# Designing a minibinder for a lasso peptide biosynthesis B2 protein

The chosen site on this bacterial lasso peptide biosynthesis B2 protein mixes nonpolar side chains, charged groups and exposed backbone across helices, strands and loops. A binder must cover the greasy parts without leaving polar groups buried and unpaired. All structures and binding effects described here are computed, and none is measured.

Target sequence: MTRTAAVWLRRLRGLTLREVRLLAEAQVVLLACQYERWRRPVGELLGRAEPEPERRAPSREDRRIAEAVAWAVTRAARYGVFRPQCLVRSMAIQRMLRRRGITASRINVGVRRRNGEFEAHAWIELDGVVIGDSRQHVQTFTRLPDLRLVEF

Starting binder, 90 residues: MEEEEEEERERLKRKLIEEYRDPNSPAVKELREYIAREFGPEVAEKFTDEDYQSFGVAVALLLNYPSSSKKSLFKRAARKFLFFIAAILL

A model of the two together, with the target as the first chain:
């Protein structure tokens, strides 16, 4: 426990008030998304993760906001009160973006085969651009379309 | 602690391995239909029973966070959240 506390203290020294507020929101939203994941079937959650109809690409300001949100969620997930899986992290980013009127995001699930076995990963894209994850890493996976139609 | 979460994840993984072991189970039949629909019947036919098991386990494990850790998660989250608040005030 003390190592995690020391990391948090060093991080807080260099943060603006706005960044602290964003990290606090991210932590709360991560917990809410984790609770929702436990409560709801994954197919319903993935259906909610589809982008709403969008007539234009995200603005430059929308992308700046998305970077800040992804930063906050990634930090809260790494250093916060629990270690959410990639799906829950993607859900949290999307929820925070939607609260700010940014609705062009999509959560994807993909698989890759390594050493004869499949591995799965989830990530979020804003208008086709990966956020909150390594694009290079995501590119190694094959996206699974319409996964909500399969009960797991 | 992270060790406890890893043990729960391993328990979930073992349960999923059993669920996807039987190629005639509803779970595997549903996967065959999905693969045939989305990637074609040729791909679905080339997947071995082991491929379907591995695929189902990987996706299901990703989509299911260990729910048996709810109480432990809440305890850790509450403790760390209080420490975080204290660190801000100090």
């Amino acid at each position: 426990m003390t190592r995690t506390a020391a990391v948090w203290l060093r991080r807080l020294r260099g943060l603006t008030l706005r960044e602290v507020r964003l990290l606090a929101e991210a932590q709360v939203v991560l917990l809410a998304c984790q609770y929702e994941r436990w409560r709801r079937p994954v197919g319903e959650l993935l259906g909610r993760a589809e982008p709403e109809p969008e007539r234009r690409a995200p603005s430059r300001e929308d992308r700046r906001i998305a970077e800040a949100v992804a930063w906050a969620v990634t930090r809260a997930a790494r250093y916060g009160v629990f270690r959410p899986q990639c799906l829950v992290r993607s859900m949290a980013i999307q929820r925070m973006l939607r609260r700010r009127g940014i609705t062009a995001s999509r959560i994807n699930v993909g698989v890759r085969r390594r050493n004869g076995e499949f591995e799965a990963h989830a990530w979020i894209e804003l208008d086709g651009v990966v956020i909150g994850d390594s694009r290079q890493h995501v590119q190694t996976f094959t996206r699974l379309p319409d996964l909500r139609l399969v009960e797991f | 602690m992270e060790e406890e979460e890893e043990e729960e994840r391993e328990r979930l993984k073992r349960k999923l391995i059993e669920e996807y072991r039987d190629p005639n189970s509803p779970a595997v039949k549903e996967l065959r239909e999905y693969i045939a629909r989305e990637f074609g019947p040729e791909v679905a036919e080339k997947f071995t029973d082991e491929d379907y098991q591995s695929f189902g386990v990987a996706v299901a494990l990703l989509l299911n966070y260990p729910s048996s850790s709810k109480k432990s998660l809440f305890k850790r989250a509450a403790r760390k959240f209080l420490f975080f608040i204290a660190a801000i005030l100090l």

Every change is made in the binder, on the best design so far, and is judged against that design.

## Helix 4 and its surroundings

Once A to G at position 58, L to I at 63, K to R at 70 and F to Y at 84 are introduced, the predicted interaction weakens sharply. No reliable complex emerges, so the new contacts are unknown. A58 in helix 4 originally rests against target F118 and E119, and L63 against target V42 and F152. Glycine and isoleucine both favor a helix less than the residues they replace, though neither change is tested alone.

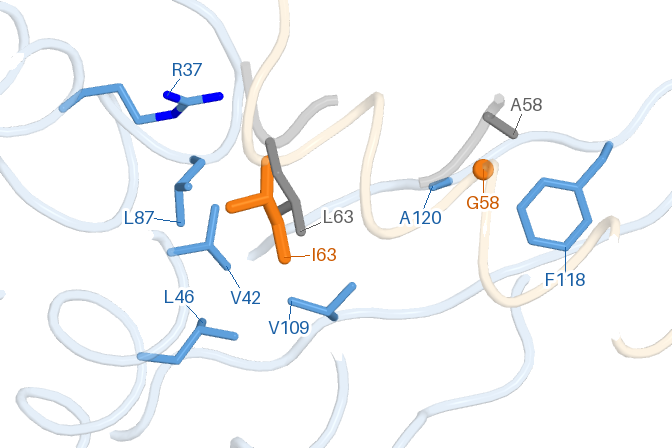
L to I at 63 and A to G at 58 near target R37, V42 and F118, with old side chains gray, new ones orange and target residues blue. In every panel, a dashed line is a polar contact in that particular model; a bond that most other predictions lack is treated as absent in the text.

The design with A to E at position 58 and L to A at 62 has far lower predicted affinity, and its placement is uncertain. L62 normally lies against target V109, A120 and H121. Alanine probably leaves a gap there, while glutamate may be repelled by target E119.

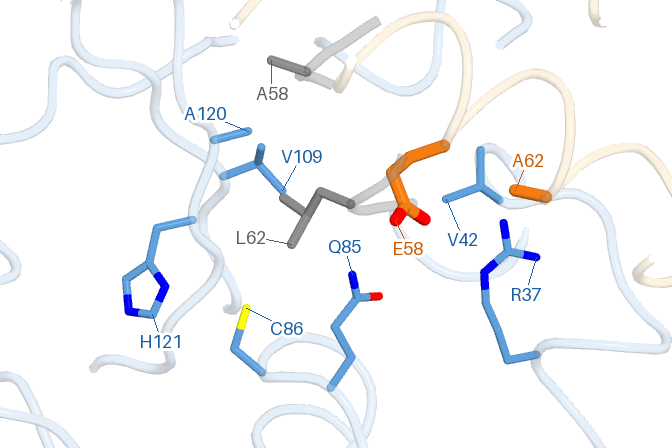
L to A at 62 and A to E at 58, laid onto the earlier pose near target V109, A120 and H121.

Y to K at position 20 with R to A at 37 probably gives much looser binding, again without a dependable pose. Binder Y20 in helix 1 only grazes target E151 and F152, and binder R37 in helix 2 only brushes target L149. Such marginal contacts do not explain the loss.

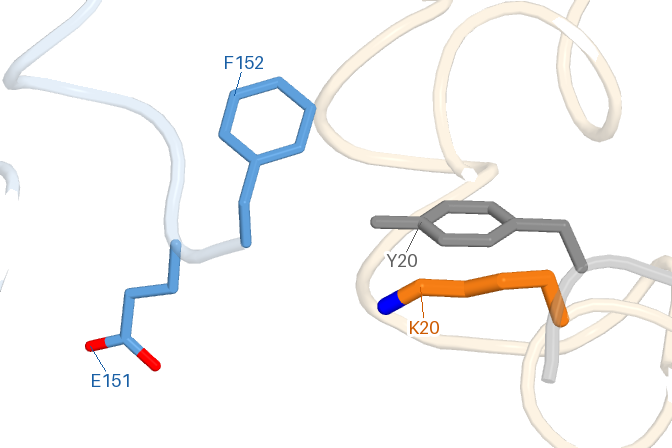
Y to K at 20, laid onto the earlier pose beside target E151 and F152.

## The loop before helix 5 and its neighbors

For E to K at position 19, S to I at 68, K to P at 70 and L to S at 89, the prediction is better binding. In the loop, S68 has no stable partner, whereas I68 nestles against target Q34 and F82 and forms a backbone hydrogen bond with target W38. P70 keeps the contact with W38, K19 just reaches target E151 and F152, and S89 stays off the interface.

Binder P66 also engages target Q34 and W38, and binder L73 reaches target L31, although binder Y65 leaves W38. Added nonpolar burial is a plausible cause, but no single change can be credited. All four are carried forward.

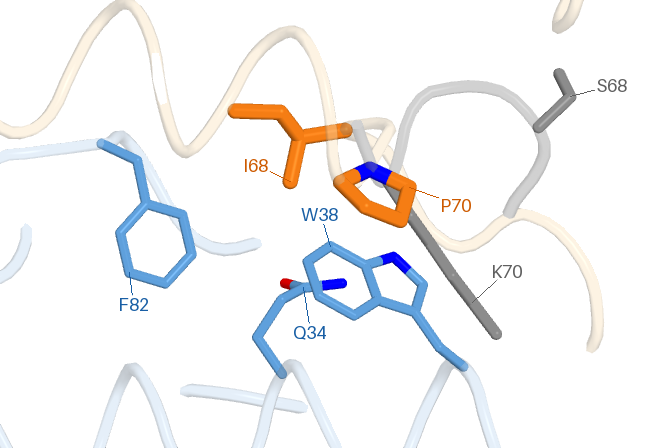
S to I at 68 and K to P at 70 near target Q34, W38 and F82, with the old binder laid onto the new pose.

F to L at position 55 with L to Y at 62 is expected to weaken binding. F55 in helix 4 spans target V111, F118 and L144, and the smaller leucine no longer reaches L144. Y62 hydrogen-bonds to the backbone of target L87 and A122 but gives up target V109 and Q85, while binder A58 loses target E119. The new bonds apparently do not repay the lost packing.

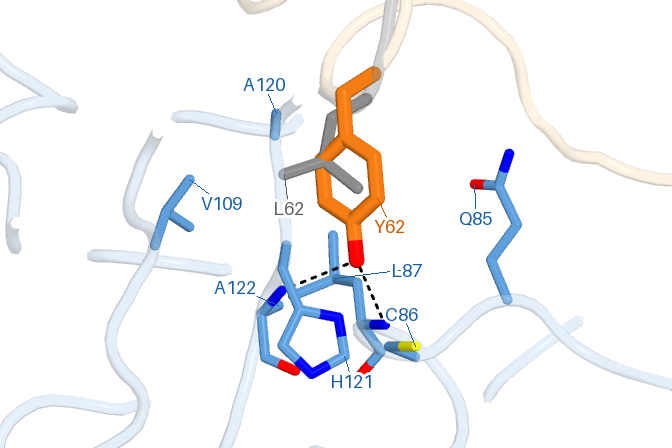
L to Y at 62 among target L87, V109, A120 and A122.

With L to M at position 63 and L to V at 73, the modelled interaction weakens. M63 retains the leucine's contacts and adds a backbone hydrogen bond with target V42. In helix 5, the shorter V73 keeps target W38 and F82 but loses target L31, and binder P66 and I68 disengage from target Q34. This suggests a less well seated loop.

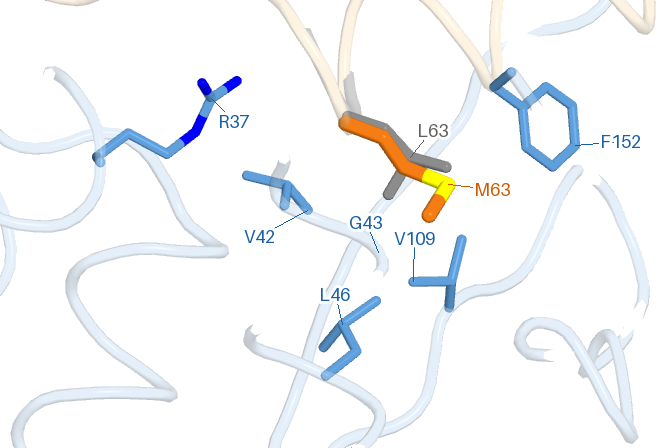
L to M at 63 near target R37, V42 and F152.

The design with P to T at position 66 and F to W at 83 has similar predicted affinity and is not retained. T66 preserves the backbone hydrogen bond to target Q34 and the contact with target W38, so the proline ring seems dispensable. Neither residue at 83, in helix 5, holds a lasting contact.

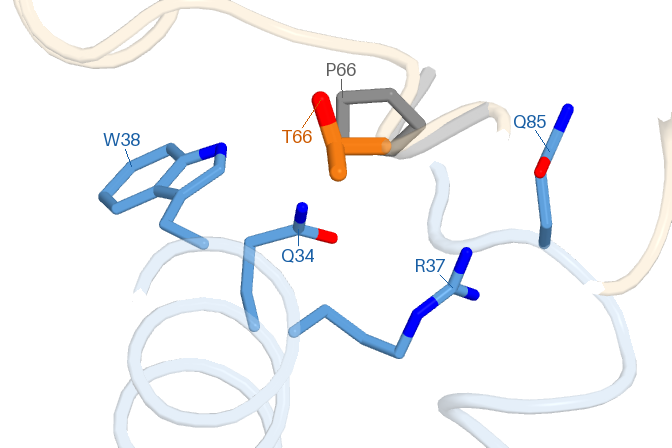
P to T at 66 beside target Q34 and W38.

## The nonpolar patches

F to H at position 55 with S to Q at 69 probably binds far more loosely, and no trustworthy arrangement is found. Histidine is flat but more polar than phenylalanine, a likely mismatch for target V111, F118 and L144. The original S69 in the loop only skims target W38.

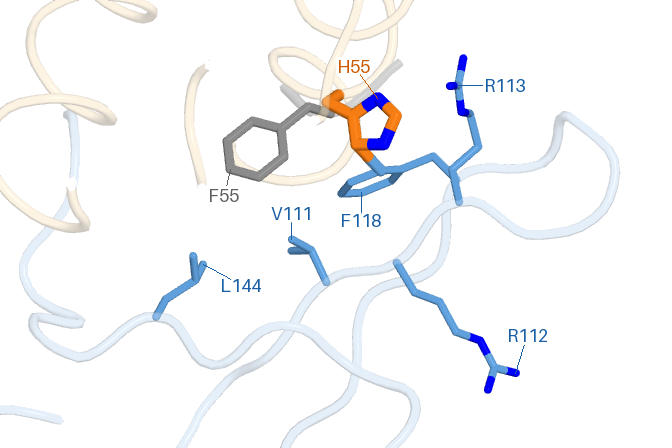
F to H at 55 near target V111, F118 and L144.

For F to L at position 39, F to R at 55, F to V at 83 and L to V at 90, the prediction is much worse binding. The complex cannot be placed with confidence. F39 in helix 2 covers target T142 and L144, so this design removes rings from both sides of L144 and introduces a charge beside it. Positions 83 and 90 have no persistent contacts to lose.

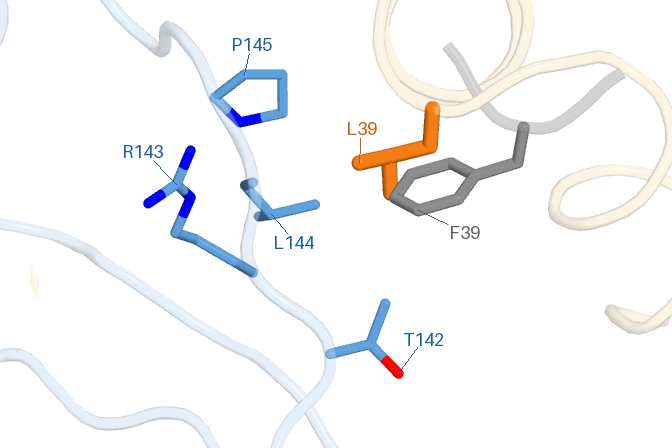
F to L at 39 beside target T142 and L144.

L to Q at position 62 with F to V at 84 is expected to reduce affinity. Q62 hydrogen-bonds to the backbone of target A120 but, like tyrosine, loses target V109. Binder Y65 gains target Q85, while binder P66 releases target Q34 and W38. Position 84 is by now off the interface with either residue, which points tentatively to the polar change at 62.

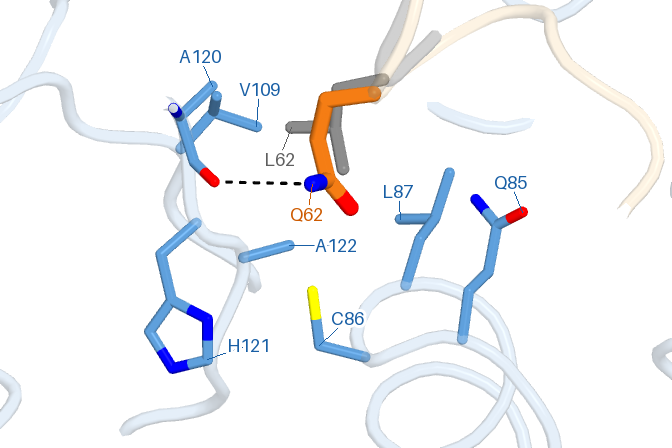
L to Q at 62 near target V109, A120 and H121.

Once K to R at position 19, V to G at 59, P to L at 70 and L to W at 73 are introduced, the predicted interaction weakens greatly, leaving no credible pose. Glycine removes the helix 4 side chain that meets target L147 and F152, and tryptophan may crowd target L31, W38 and F82. The effects at 70, beside target W38, and at the peripheral 19 cannot be separated from these.

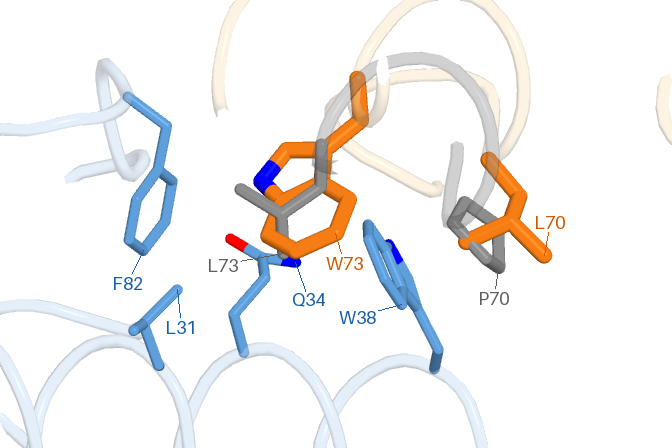
L to W at 73 and P to L at 70 near target L31, W38 and F82.

The design with Y to V at position 34, I to V at 68, L to M at 73 and F to I at 81 has far lower computed affinity. Binder Y34 in helix 2 hydrogen-bonds to the backbone of target P145 and covers that residue, L147 and V150; valine meets only target L149. Binder E30 and L31 also lose contacts with the target's tail, suggesting that the tyrosine anchors this helix. V68 keeps only target F82, M73 preserves the leucine's partners, and position 81 remains unengaged.

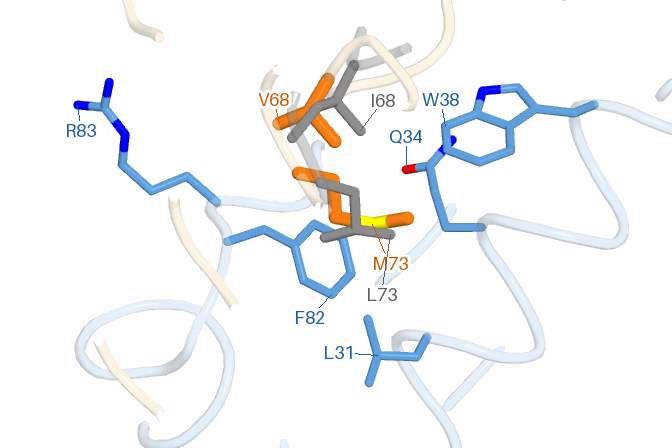
L to M at 73 and I to V at 68 near target L31, Q34, W38 and F82.

Y to R at position 20 with F to Q at 55 probably loosens binding greatly, and the pose is unresolved. Glutamine offers a polar amide to the greasy patch around target F118. Y20, despite its faint contact with the target's tail, could also contribute, perhaps by supporting the binder's fold.

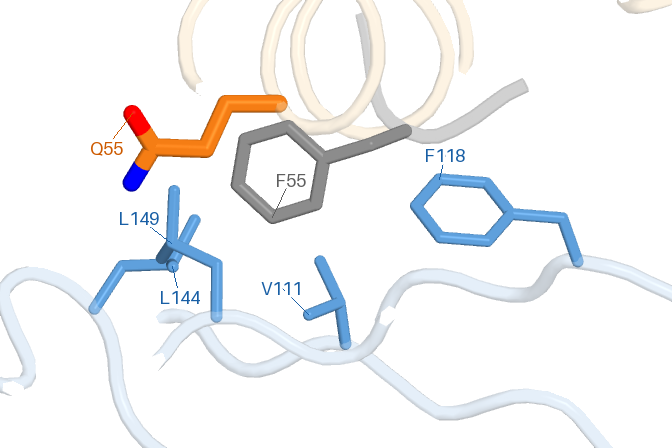
F to Q at 55 near target V111, F118 and L144.

## The edges of the interface

For E to R at position 38 and Y to R at 65, the prediction is worse binding. Binder E38 in helix 2 lies on target P145, near the like charge of target D146. Arginine removes that repulsion but hardly reaches P145, which binder Y34 also stops covering. R65 contacts target Q85 without the tyrosine's backbone hydrogen bond to target R37, and binder L62 and P66 lose backbone bonds too.

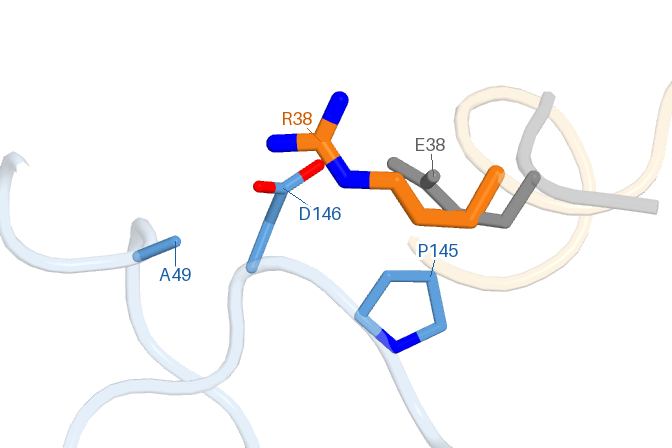
E to R at 38 beside target P145 and D146.

Y to W at position 65 with S to G at 67 is expected to improve binding. W65 keeps the backbone hydrogen bond to target R37 and also lies against target Q85. G67 largely withdraws from Q85, and binder L62 loses its backbone bond to it. Glycine may let the loop accommodate the broader ring, but the contributions are not isolated. Both changes are carried forward.

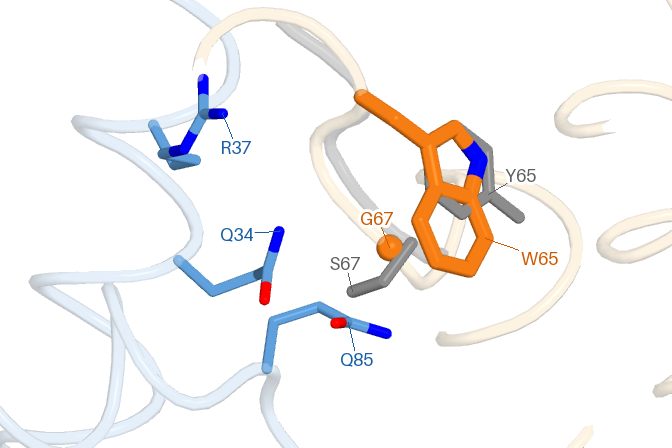
Y to W at 65 and S to G at 67 near target R37 and Q85.

With L to F at position 31 and E to K at 38, the predicted interaction weakens. K38 forms a salt bridge with target D146, and binder K13 gains one with target E117. However, F31 in helix 2 meets target V150 instead of F152, and binder E30 and N64 lose hydrogen bonds to the backbone of target E151 and F152. Exposed salt bridges may be worth less than this hold on the tail.

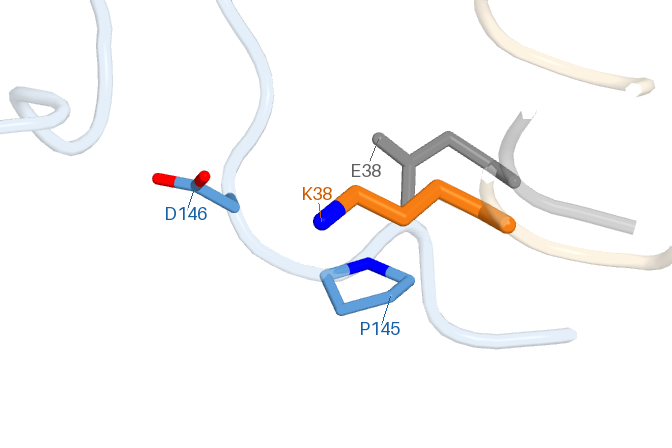
E to K at 38 beside target P145 and D146.

The design with Y to D at position 34, D to Y at 51, F to Y at 55 and A to S at 60 has far lower predicted affinity. D34 loses the tyrosine's contacts, and binder E30 again detaches from the tail. In helix 4, Y51 trades a salt bridge with target R113 for a hydrogen bond and packing against R113 and F118. Y55 and S60 both lose target F152, so the loss plausibly reflects a released tail.

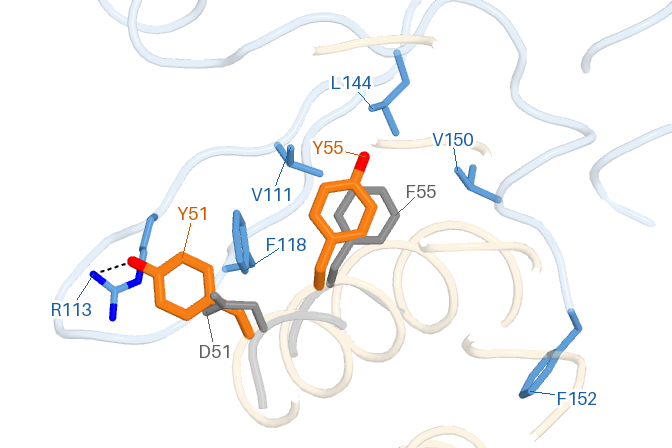
F to Y at 55 and D to Y at 51 near target R113, F118 and F152.

## The whole interface

The best design overall carries K19, W65, G67, I68, P70 and S89. It is predicted to bind far better than the start, with a confidently modelled interface.

Final binder: MEEEEEEERERLKRKLIEKYRDPNSPAVKELREYIAREFGPEVAEKFTDEDYQSFGVAVALLLNWPGISPKSLFKRAARKFLFFIAAISL

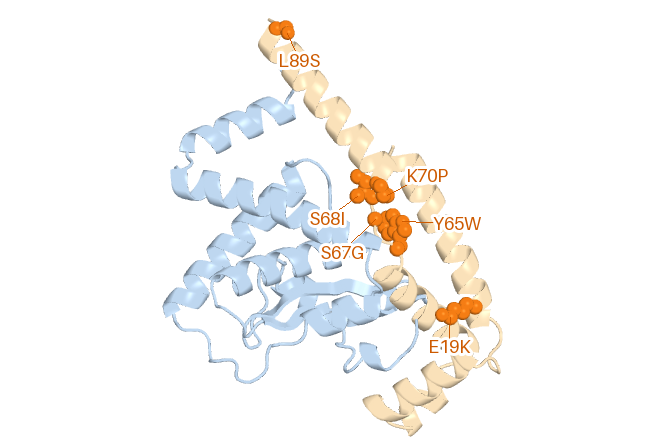
The final complex, with the target pale blue, the binder pale orange and side chains that differ from the start as orange spheres.

The predictions favor a nonpolar core on helix 4: phenylalanine at 55 against target V111, F118 and L144, leucines at 62 and 63 near target V109 and V42, and compact nonpolar residues at 58 to 60. On helix 2, they favor tyrosine at 34, supported by E30, L31 and F39, along the target's C-terminal stretch. Around target Q34, W38, F82 and Q85, they favor tryptophan at 65 with glycine at 67, isoleucine at 68, proline at 70 and leucine at 73, while 66 accepts proline or threonine.

Because changes come in groups, these preferences are inferences. They argue against polar residues at 55 or 62, glycine within helix 4, replacing the tyrosines at 20 or 34, and gaining a hydrogen bond or salt bridge at the expense of packing and backbone contacts.